Side-chain swaps in a nanobody against a Devosia DUF952 protein

The target is a DUF952 domain-containing protein from Devosia.

Target sequence: MVYKIVSPGVWRLAQSSTAVPPMPVDQADGFIHLSTARQLNETLALHFAGRSEVVLLAVITSQIAGDLKWETSRGGDLFPHLYGVLPSQAIAWHQQIAVAVDGTCALPERVR

Starting nanobody, numbered sequentially along its chain: EVQLVESGGGLVQAGGSLRLSCVASGIGSNLNSVAWYRQPPGNERDWVATIYKGSTFYADSVKGRFTVSRDNAKNTLYLQMNSLEPEDTATYYCWDDDRDIWGQGTLVTVSS

This is the structural model for those sequences.
Amino acid sequence: MVYKIVSPGVWRLAQSSTAVPPMPVDQADGFIHLSTARQLNETLALHFAGRSEVVLLAVITSQIAGDLKWETSRGGDLFPHLYGVLPSQAIAWHQQIAVAVDGTCALPERVR
Amino acid sequence: EVQLVESGGGLVQAGGSLRLSCVASGIGSNLNSVAWYRQPPGNERDWVATIYKGSTFYADSVKGRFTVSRDNAKNTLYLQMNSLEPEDTATYYCWDDDRDIWGQGTLVTVSS
Repeated sequence: MVYKIVSPGVWRLAQSSTAVPPMPVDQADGFIHLSTARQLNETLALHFAGRSEVVLLAVITSQIAGDLKWETSRGGDLFPHLYGVLPSQAIAWHQQIAVAVDGTCALPERVR
Repeated sequence: EVQLVESGGGLVQAGGSLRLSCVASGIGSNLNSVAWYRQPPGNERDWVATIYKGSTFYADSVKGRFTVSRDNAKNTLYLQMNSLEPEDTATYYCWDDDRDIWGQGTLVTVSS
């Protein structure tokens, strides 16, 4: 599993579409930003702090493997970047979460 | 509460130009990460253009023809559309990423 964090409005569009729309950062960078389970807490703290509602998407890695690249980003670590469409069918589950103003978040136990 | 209201839609002939406006109103109406989307009749809502971290980004289908801009003093987002084609016919929506708020849309019809 890799993970995508989206606004609730983007997720609502995804539910009526064949694909999950890119977030503004994805539009800017030209690929869909994804995270491993280990990378989620820092990503949420740096980019989503104080958001009372975001949606965590669990993405089935085998459904996107053909367009998935692991590239150096924040801190020199390898991050999963999707150079292509994120199919709505690739979403195994979703969950609304809140990110505190200090950047902390209680992730679901199934994030592994 | 922030509300977004689009305007400037209408009927225009192919090759023509149109400028759309999206006015933010209400307490806390600053626009920082904002985008235009469009929904052609009977189709999915598609990304058009984004302002993110002070830079502009465009879908390939509109590059060179559309220009997105922002007037912070008026809390207004603009979309200048030139060289319009019949395939640009859609309801155009503005979106505030930070608050996950959509406008109600403005219809653009491009006739041949």

Every structure and outcome here comes from comparing computer predictions of the complex, and none has been measured.

The first mutant is Y52L+D97V, with the starting design as the reference. The binder's Y52, in CDR2, rests on target P24, V25 and A28. Its D97, in CDR3, hydrogen-bonds to target S7, touches P24 and forms a salt bridge with R51. Introducing the pair lowers predicted affinity, so neither swap is kept. The mutant cannot be placed reliably on the target. Losing either the aromatic ring or the negative charge could be responsible.

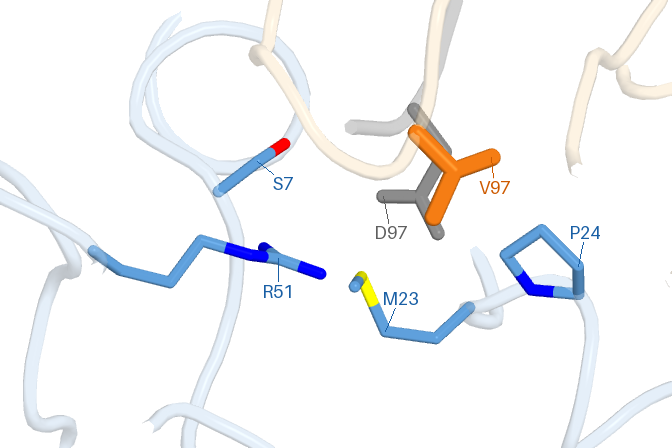
The D97V swap, with the old side chain in gray, the new one in orange and target S7, M23, P24 and R51 in blue. Here and below, any dashes link polar atoms that lie close in one sampled model; the text counts only contacts that most of the models share.

T50Q+F57Y changes CDR2, where T50 touches target P24 and hydrogen-bonds to Q27, and F57 lies against target A28. This mutant's modelled grip is far tighter than before, and it becomes the reference. Q50 hydrogen-bonds to the backbone of target P24 and lies along P24 and Q27, while Y57 stays on A28. The longer glutamine may help by reaching the backbone, though the swaps cannot be credited separately. The gain comes even though binder Y37 and W47 lose their hydrogen bonds to target Q27.

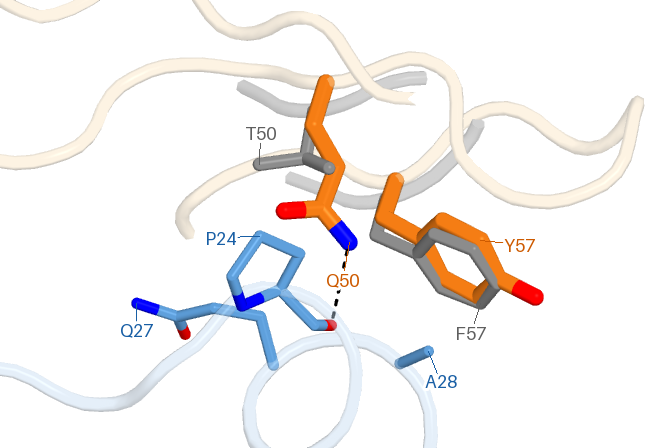
T50Q+F57Y beside target P24, Q27 and A28.

Y52Q puts an amide in place of the ring covering target P24, V25 and A28. Carrying it, the binder is predicted to interact far more weakly than the reference, which stands. No dependable binding arrangement emerges. Those target residues form a nonpolar patch on a helix, which a flexible, polar glutamine probably covers poorly.

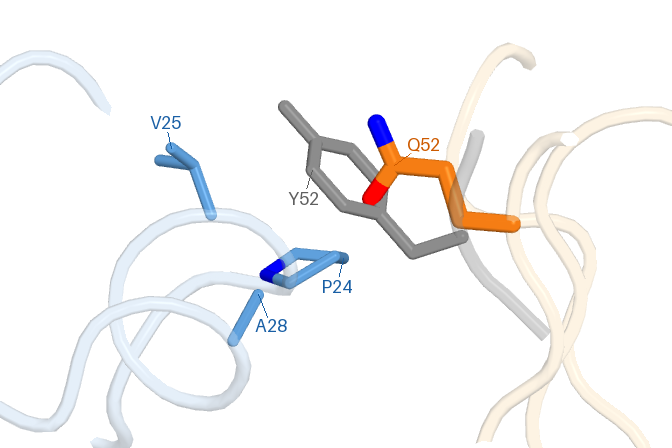
Y52Q laid onto the earlier design's pose, with target P24, V25 and A28.

W95F shrinks a CDR3 ring that contacts target S7, V10 and P24. Next to the reference, this mutant is predicted to bind better, and the swap joins T50Q+F57Y. F95 sits against target G9 and V10. In the binder's framework, E44 gains packing and a further hydrogen bond with target T18, and W102 gains a hydrogen bond to the backbone of target G9. The smaller ring may let the surrounding surface settle closer.

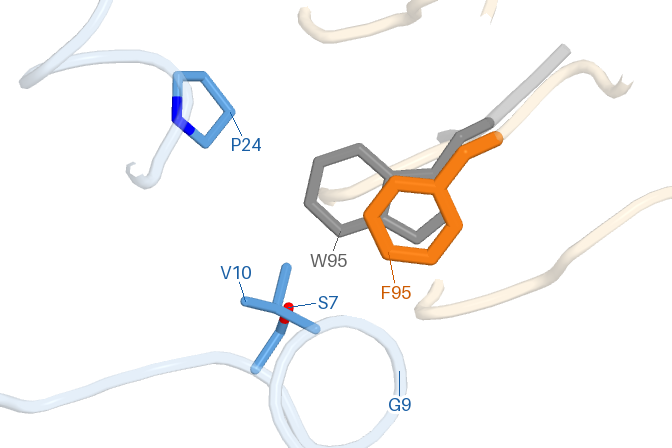
W95F among target S7, G9, V10 and P24.

Q50I replaces the glutamine that bonds to the backbone of target P24 and lies along P24 and Q27. The change badly hurts predicted binding and is dropped. The mutant's placement is uncertain, but isoleucine's side chain cannot hydrogen-bond, which suggests that a polar tip matters here.

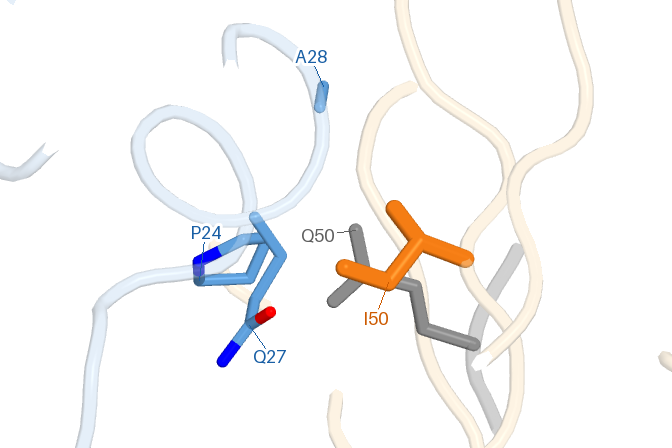
Q50I near target P24, Q27 and A28.

Y52I puts a branched hydrocarbon where the tyrosine meets target P24, V25 and A28. If it were made, binding would be expected to suffer severely, so Y52 stays. There is no trustworthy complex to inspect. Nonpolar character alone seems insufficient, perhaps because isoleucine lacks the ring's reach and flat face.

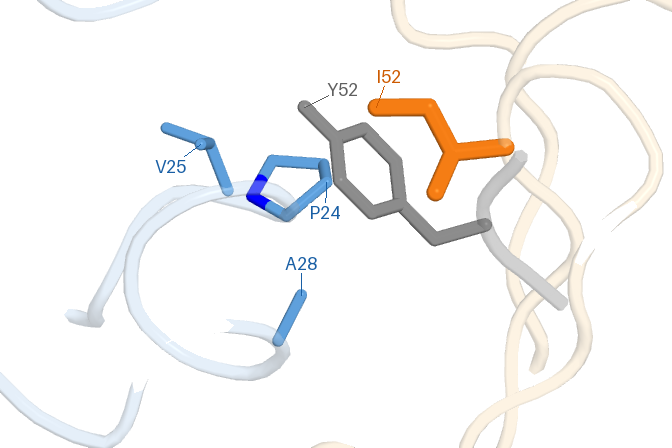
Y52I beside target P24, V25 and A28.

D97S+D100E alters two CDR3 aspartates. In this reference, D97 hydrogen-bonds to target S7, touches P24 and bonds through its own backbone to R51. D100 touches target P8, bonds to the G9 backbone and forms a salt bridge with R12. Introducing both swaps sharply lowers computed affinity, and they are discarded. The new contacts are unresolved. Serine could be too short at 97 or miss the charge, or glutamate could be too long at 100.

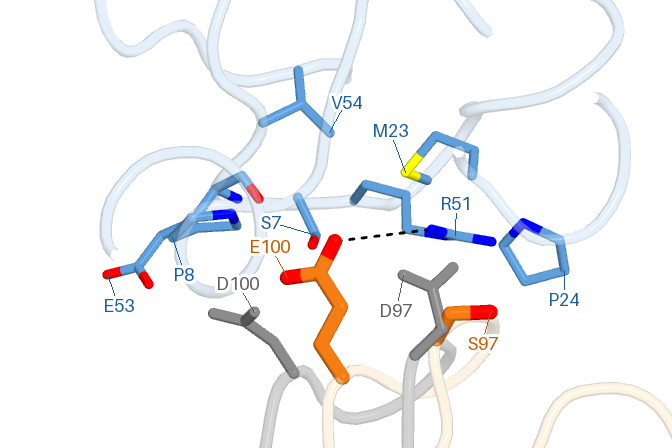
D97S+D100E with nearby target residues, including S7, P8, P24 and R51.

S33G removes a CDR1 side chain that only grazes target P24. The mutant's predicted grip is far looser than before, so S33 stays. No reliable pose is found, and so slight a contact does not explain the loss. Glycine might make the loop too flexible.

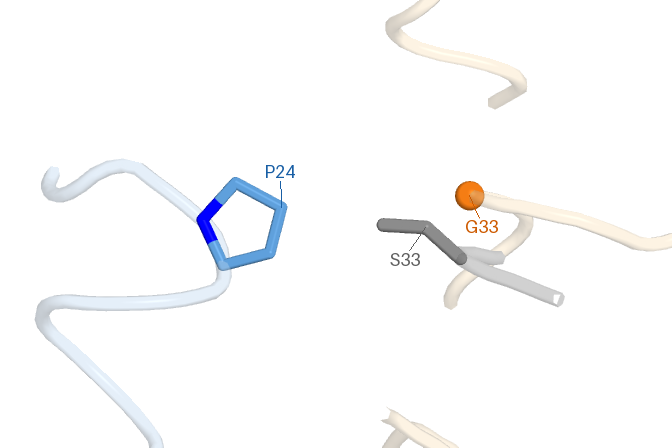
S33G next to target P24.

D100S shortens and neutralizes the residue that touches target P8, bonds to the G9 backbone and pairs with R12. Carrying it, the binder forms a far stronger predicted interaction than the reference, and the swap is carried forward. S100 keeps the contacts with target P8 and G9, and its own backbone now hydrogen-bonds to R12. A smaller polar side chain may seat the loop better. An exposed salt bridge can be worth little, since both charges must shed water to form it.

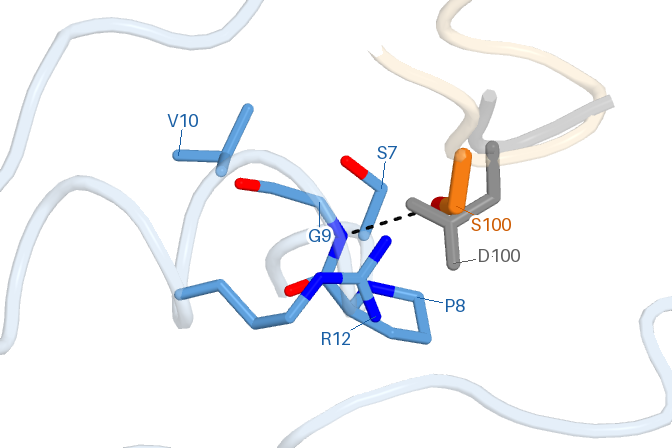
D100S beside target S7, P8, G9, V10 and R12.

D97V now comes alone, replacing the aspartate that bonds to target S7, touches P24 and forms a salt bridge with R51. Next to the reference, this mutant binds far worse in the prediction and is set aside. V97 contacts target M23 and P24 and bonds to S7 through its own backbone. Binder D98 gains packing against target R51, while binder W102 loses its bond to G9. The added nonpolar contact apparently cannot replace the carboxylate's interactions.

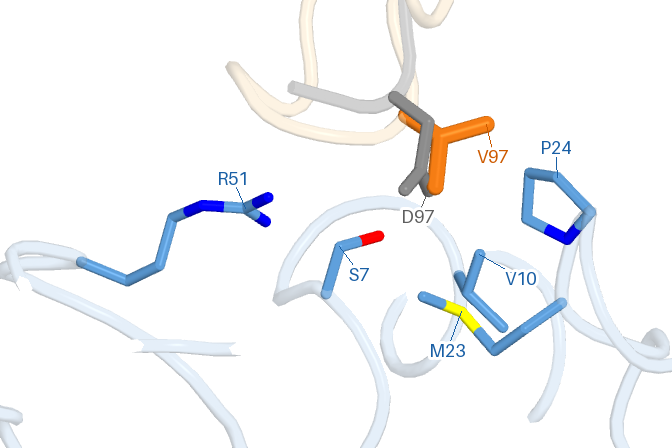
D97V among target S7, V10, M23, P24 and R51.

S100G strips the side chain from the serine that touches target P8 and hydrogen-bonds with G9 and R12. The change hurts modelled binding, so serine remains. G100 still bonds to target G9 and R12 through its backbone, but the P8 contact disappears, as does the salt bridge from binder D97 to target R51. Serine may therefore both supply packing and steady the rest of CDR3.

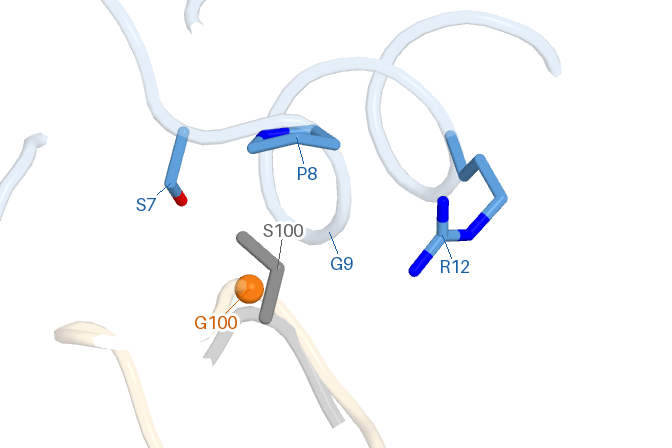
S100G near target S7, P8, G9 and R12.

Y52R brings a positive charge to where the ring lies on target P24, V25 and A28. If it were made, binding would be expected to be greatly compromised, and the reference is unchanged. R52 touches only target V25. Packing also vanishes between binder Y37, E44 and Q50 and target L13, T18 and Q27, respectively. These scattered losses suggest that the tyrosine helps orient the whole binder.

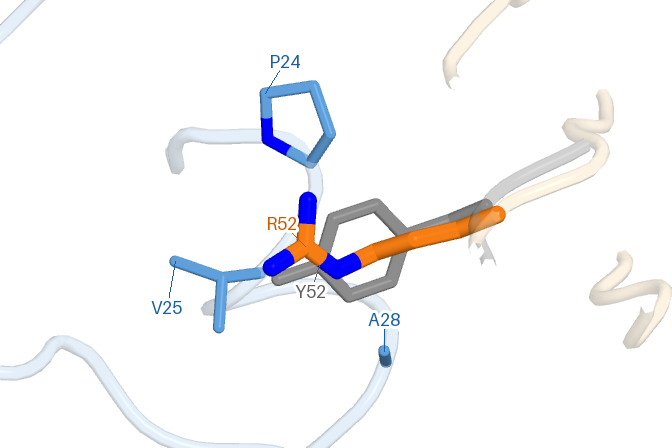
Y52R beside target P24, V25 and A28.

S33D+F95N changes the CDR1 serine that brushes target P24 and the CDR3 ring on target G9 and V10. Introducing them greatly lowers predicted affinity, and neither is kept. The prediction does not settle on a position for the binder. A charge beside the target's proline and the loss of a ring against its valine are both plausible costs.

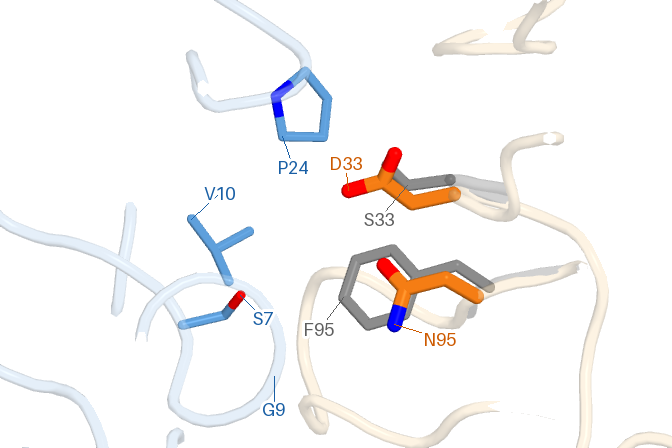
S33D+F95N laid onto the earlier design's pose, with target S7, G9, V10 and P24.

Y52I returns, now alongside S100, again replacing the ring on target P24, V25 and A28. The mutant's computed grip is far looser than that of the reference, and Y52 is retained. Once more the pose is unreliable. The improvement in CDR3 does not appear to make this CDR2 contact dispensable.

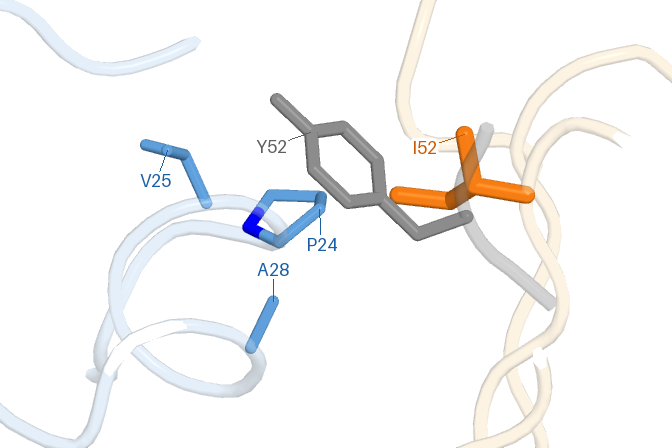
Y52I superimposed on the earlier design's pose, near target P24, V25 and A28.

F95H+S100T alters the ring against target G9 and V10 and the serine that meets target P8, G9 and R12. With these swaps, the predicted interaction is far weaker than that of the reference, so both are dropped. No new contacts can be assigned with confidence. Histidine is more polar than phenylalanine, and threonine adds a methyl branch close to the backbone; either could disturb a close fit.

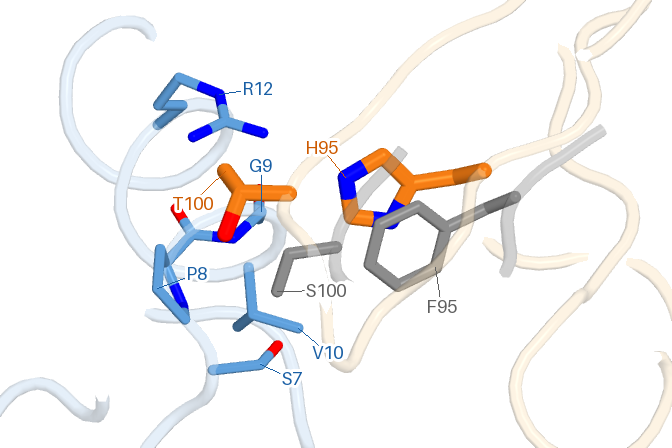
F95H+S100T laid onto the earlier design's pose, with target S7, P8, G9, V10 and R12.

Y52F+S100K removes the hydroxyl from the ring on target P24, V25 and A28, and puts lysine where serine meets target P8, G9 and R12. Next to the reference, the mutant is predicted to bind far worse and is not kept. Its placement is unclear. A long, positive side chain near target R12 is a reasonable suspect, but this pairing cannot show whether Y52F is harmless.

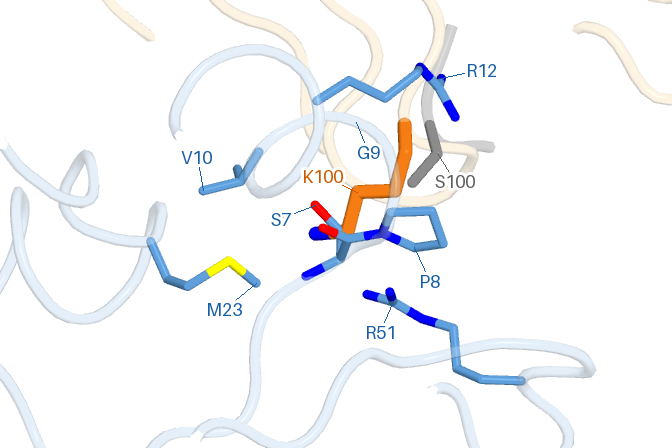
S100K superimposed on the earlier design's pose, with target residues including P8, G9 and R12.

Q50W+Y57T replaces the glutamine on target P24 and Q27 and the tyrosine on target A28. The change severely hurts predicted binding, and the reference stands. No convincing complex results. Tryptophan may crowd the helix and forfeit glutamine's bond to its backbone, while threonine may fall short of target A28.

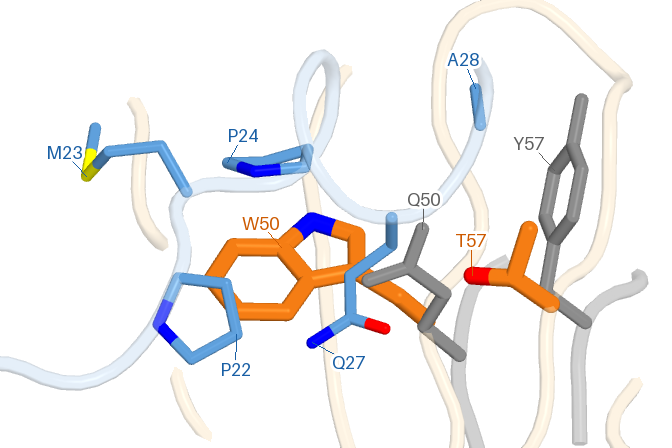
Q50W+Y57T near target P22, M23, P24, Q27 and A28.

D97P puts proline in place of the aspartate that engages target S7, P24 and R51. If it were made, binding would be expected to weaken greatly, so D97 stays. P97 keeps only the contact with target P24, and the binder shifts position. Losing the hydrogen bond and salt bridge probably matters, and proline's constrained backbone may also reshape CDR3.

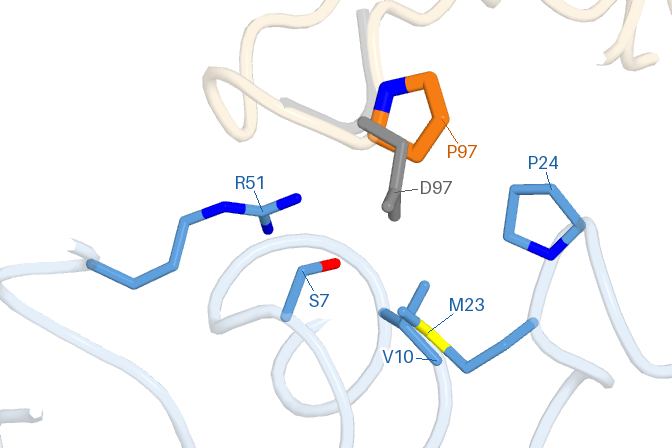
D97P among target S7, V10, M23, P24 and R51.

S100V places a branched, nonpolar side chain where serine touches target P8 and bonds with G9 and R12. Introducing it lowers predicted affinity by a wide margin, and it is discarded. The bound arrangement is uncertain. Valine has no hydroxyl to offer the backbone of target G9, and its branching may keep the loop from lying close.

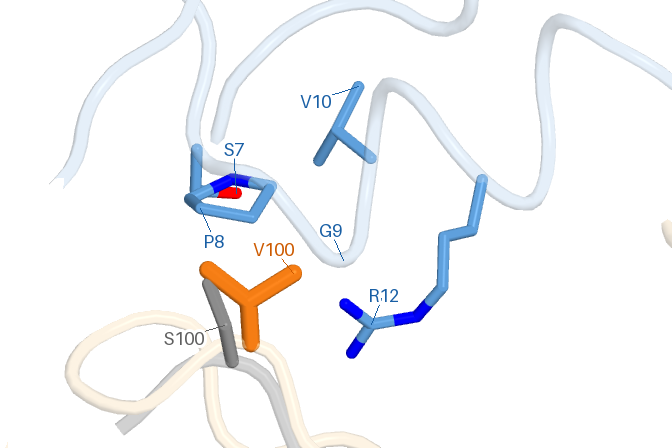
S100V laid onto the earlier design's pose, with target S7, P8, G9, V10 and R12.

The best design overall carries T50Q+F57Y+W95F+D100S. It is predicted to bind far better than the starting nanobody, and its interface is modelled with confidence.

Final sequence: EVQLVESGGGLVQAGGSLRLSCVASGIGSNLNSVAWYRQPPGNERDWVAQIYKGSTYYADSVKGRFTVSRDNAKNTLYLQMNSLEPEDTATYYCFDDDRSIWGQGTLVTVSS

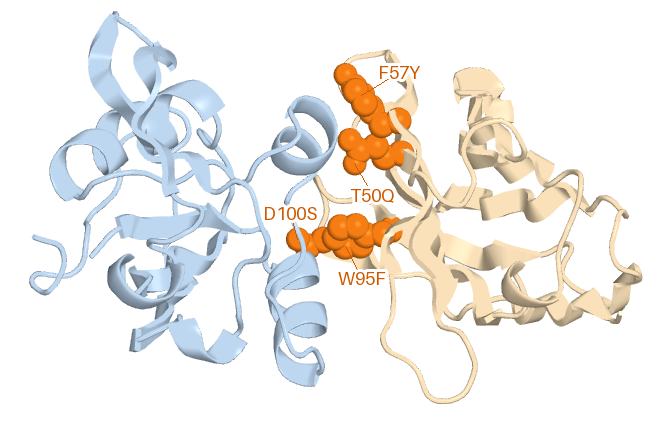
The whole final complex, with the target in pale blue, the binder in pale orange and the side chains that differ from the start as orange spheres.

Against the target helix bearing P24, V25, Q27 and A28, the predictions favor broad rings and a polar group that reaches the backbone. Binder Y52 covers the nonpolar patch, and glutamine, isoleucine and arginine each fare far worse there. Binder Q50 supplies the backbone hydrogen bond and Y57 covers target A28, though their benefit is shown only as a pair. Isoleucine at binder position 50 is disfavored, as is glycine at 33, despite how little S33 touches.

In CDR3, the predictions favor phenylalanine over tryptophan at 95, against target G9 and V10. At 97 they favor aspartate, which engages target S7 and R51, over nonpolar valine or proline. At 100 they favor a small, neutral hydrogen-bonding side chain beside target P8, G9 and R12: serine does better than aspartate, glycine or valine.

The rest of the modelled interface comes from binder positions that were never swapped. D98 pairs with target R51, framework Y37, R45 and W102 lie against target L13, W47 rests on target Q27, and E44 meets target S17 and T18. Overall, the predictions favor keeping the ring at binder position 52 and the carboxylate at 97, with moderately smaller side chains than the starting ones at 95 and 100.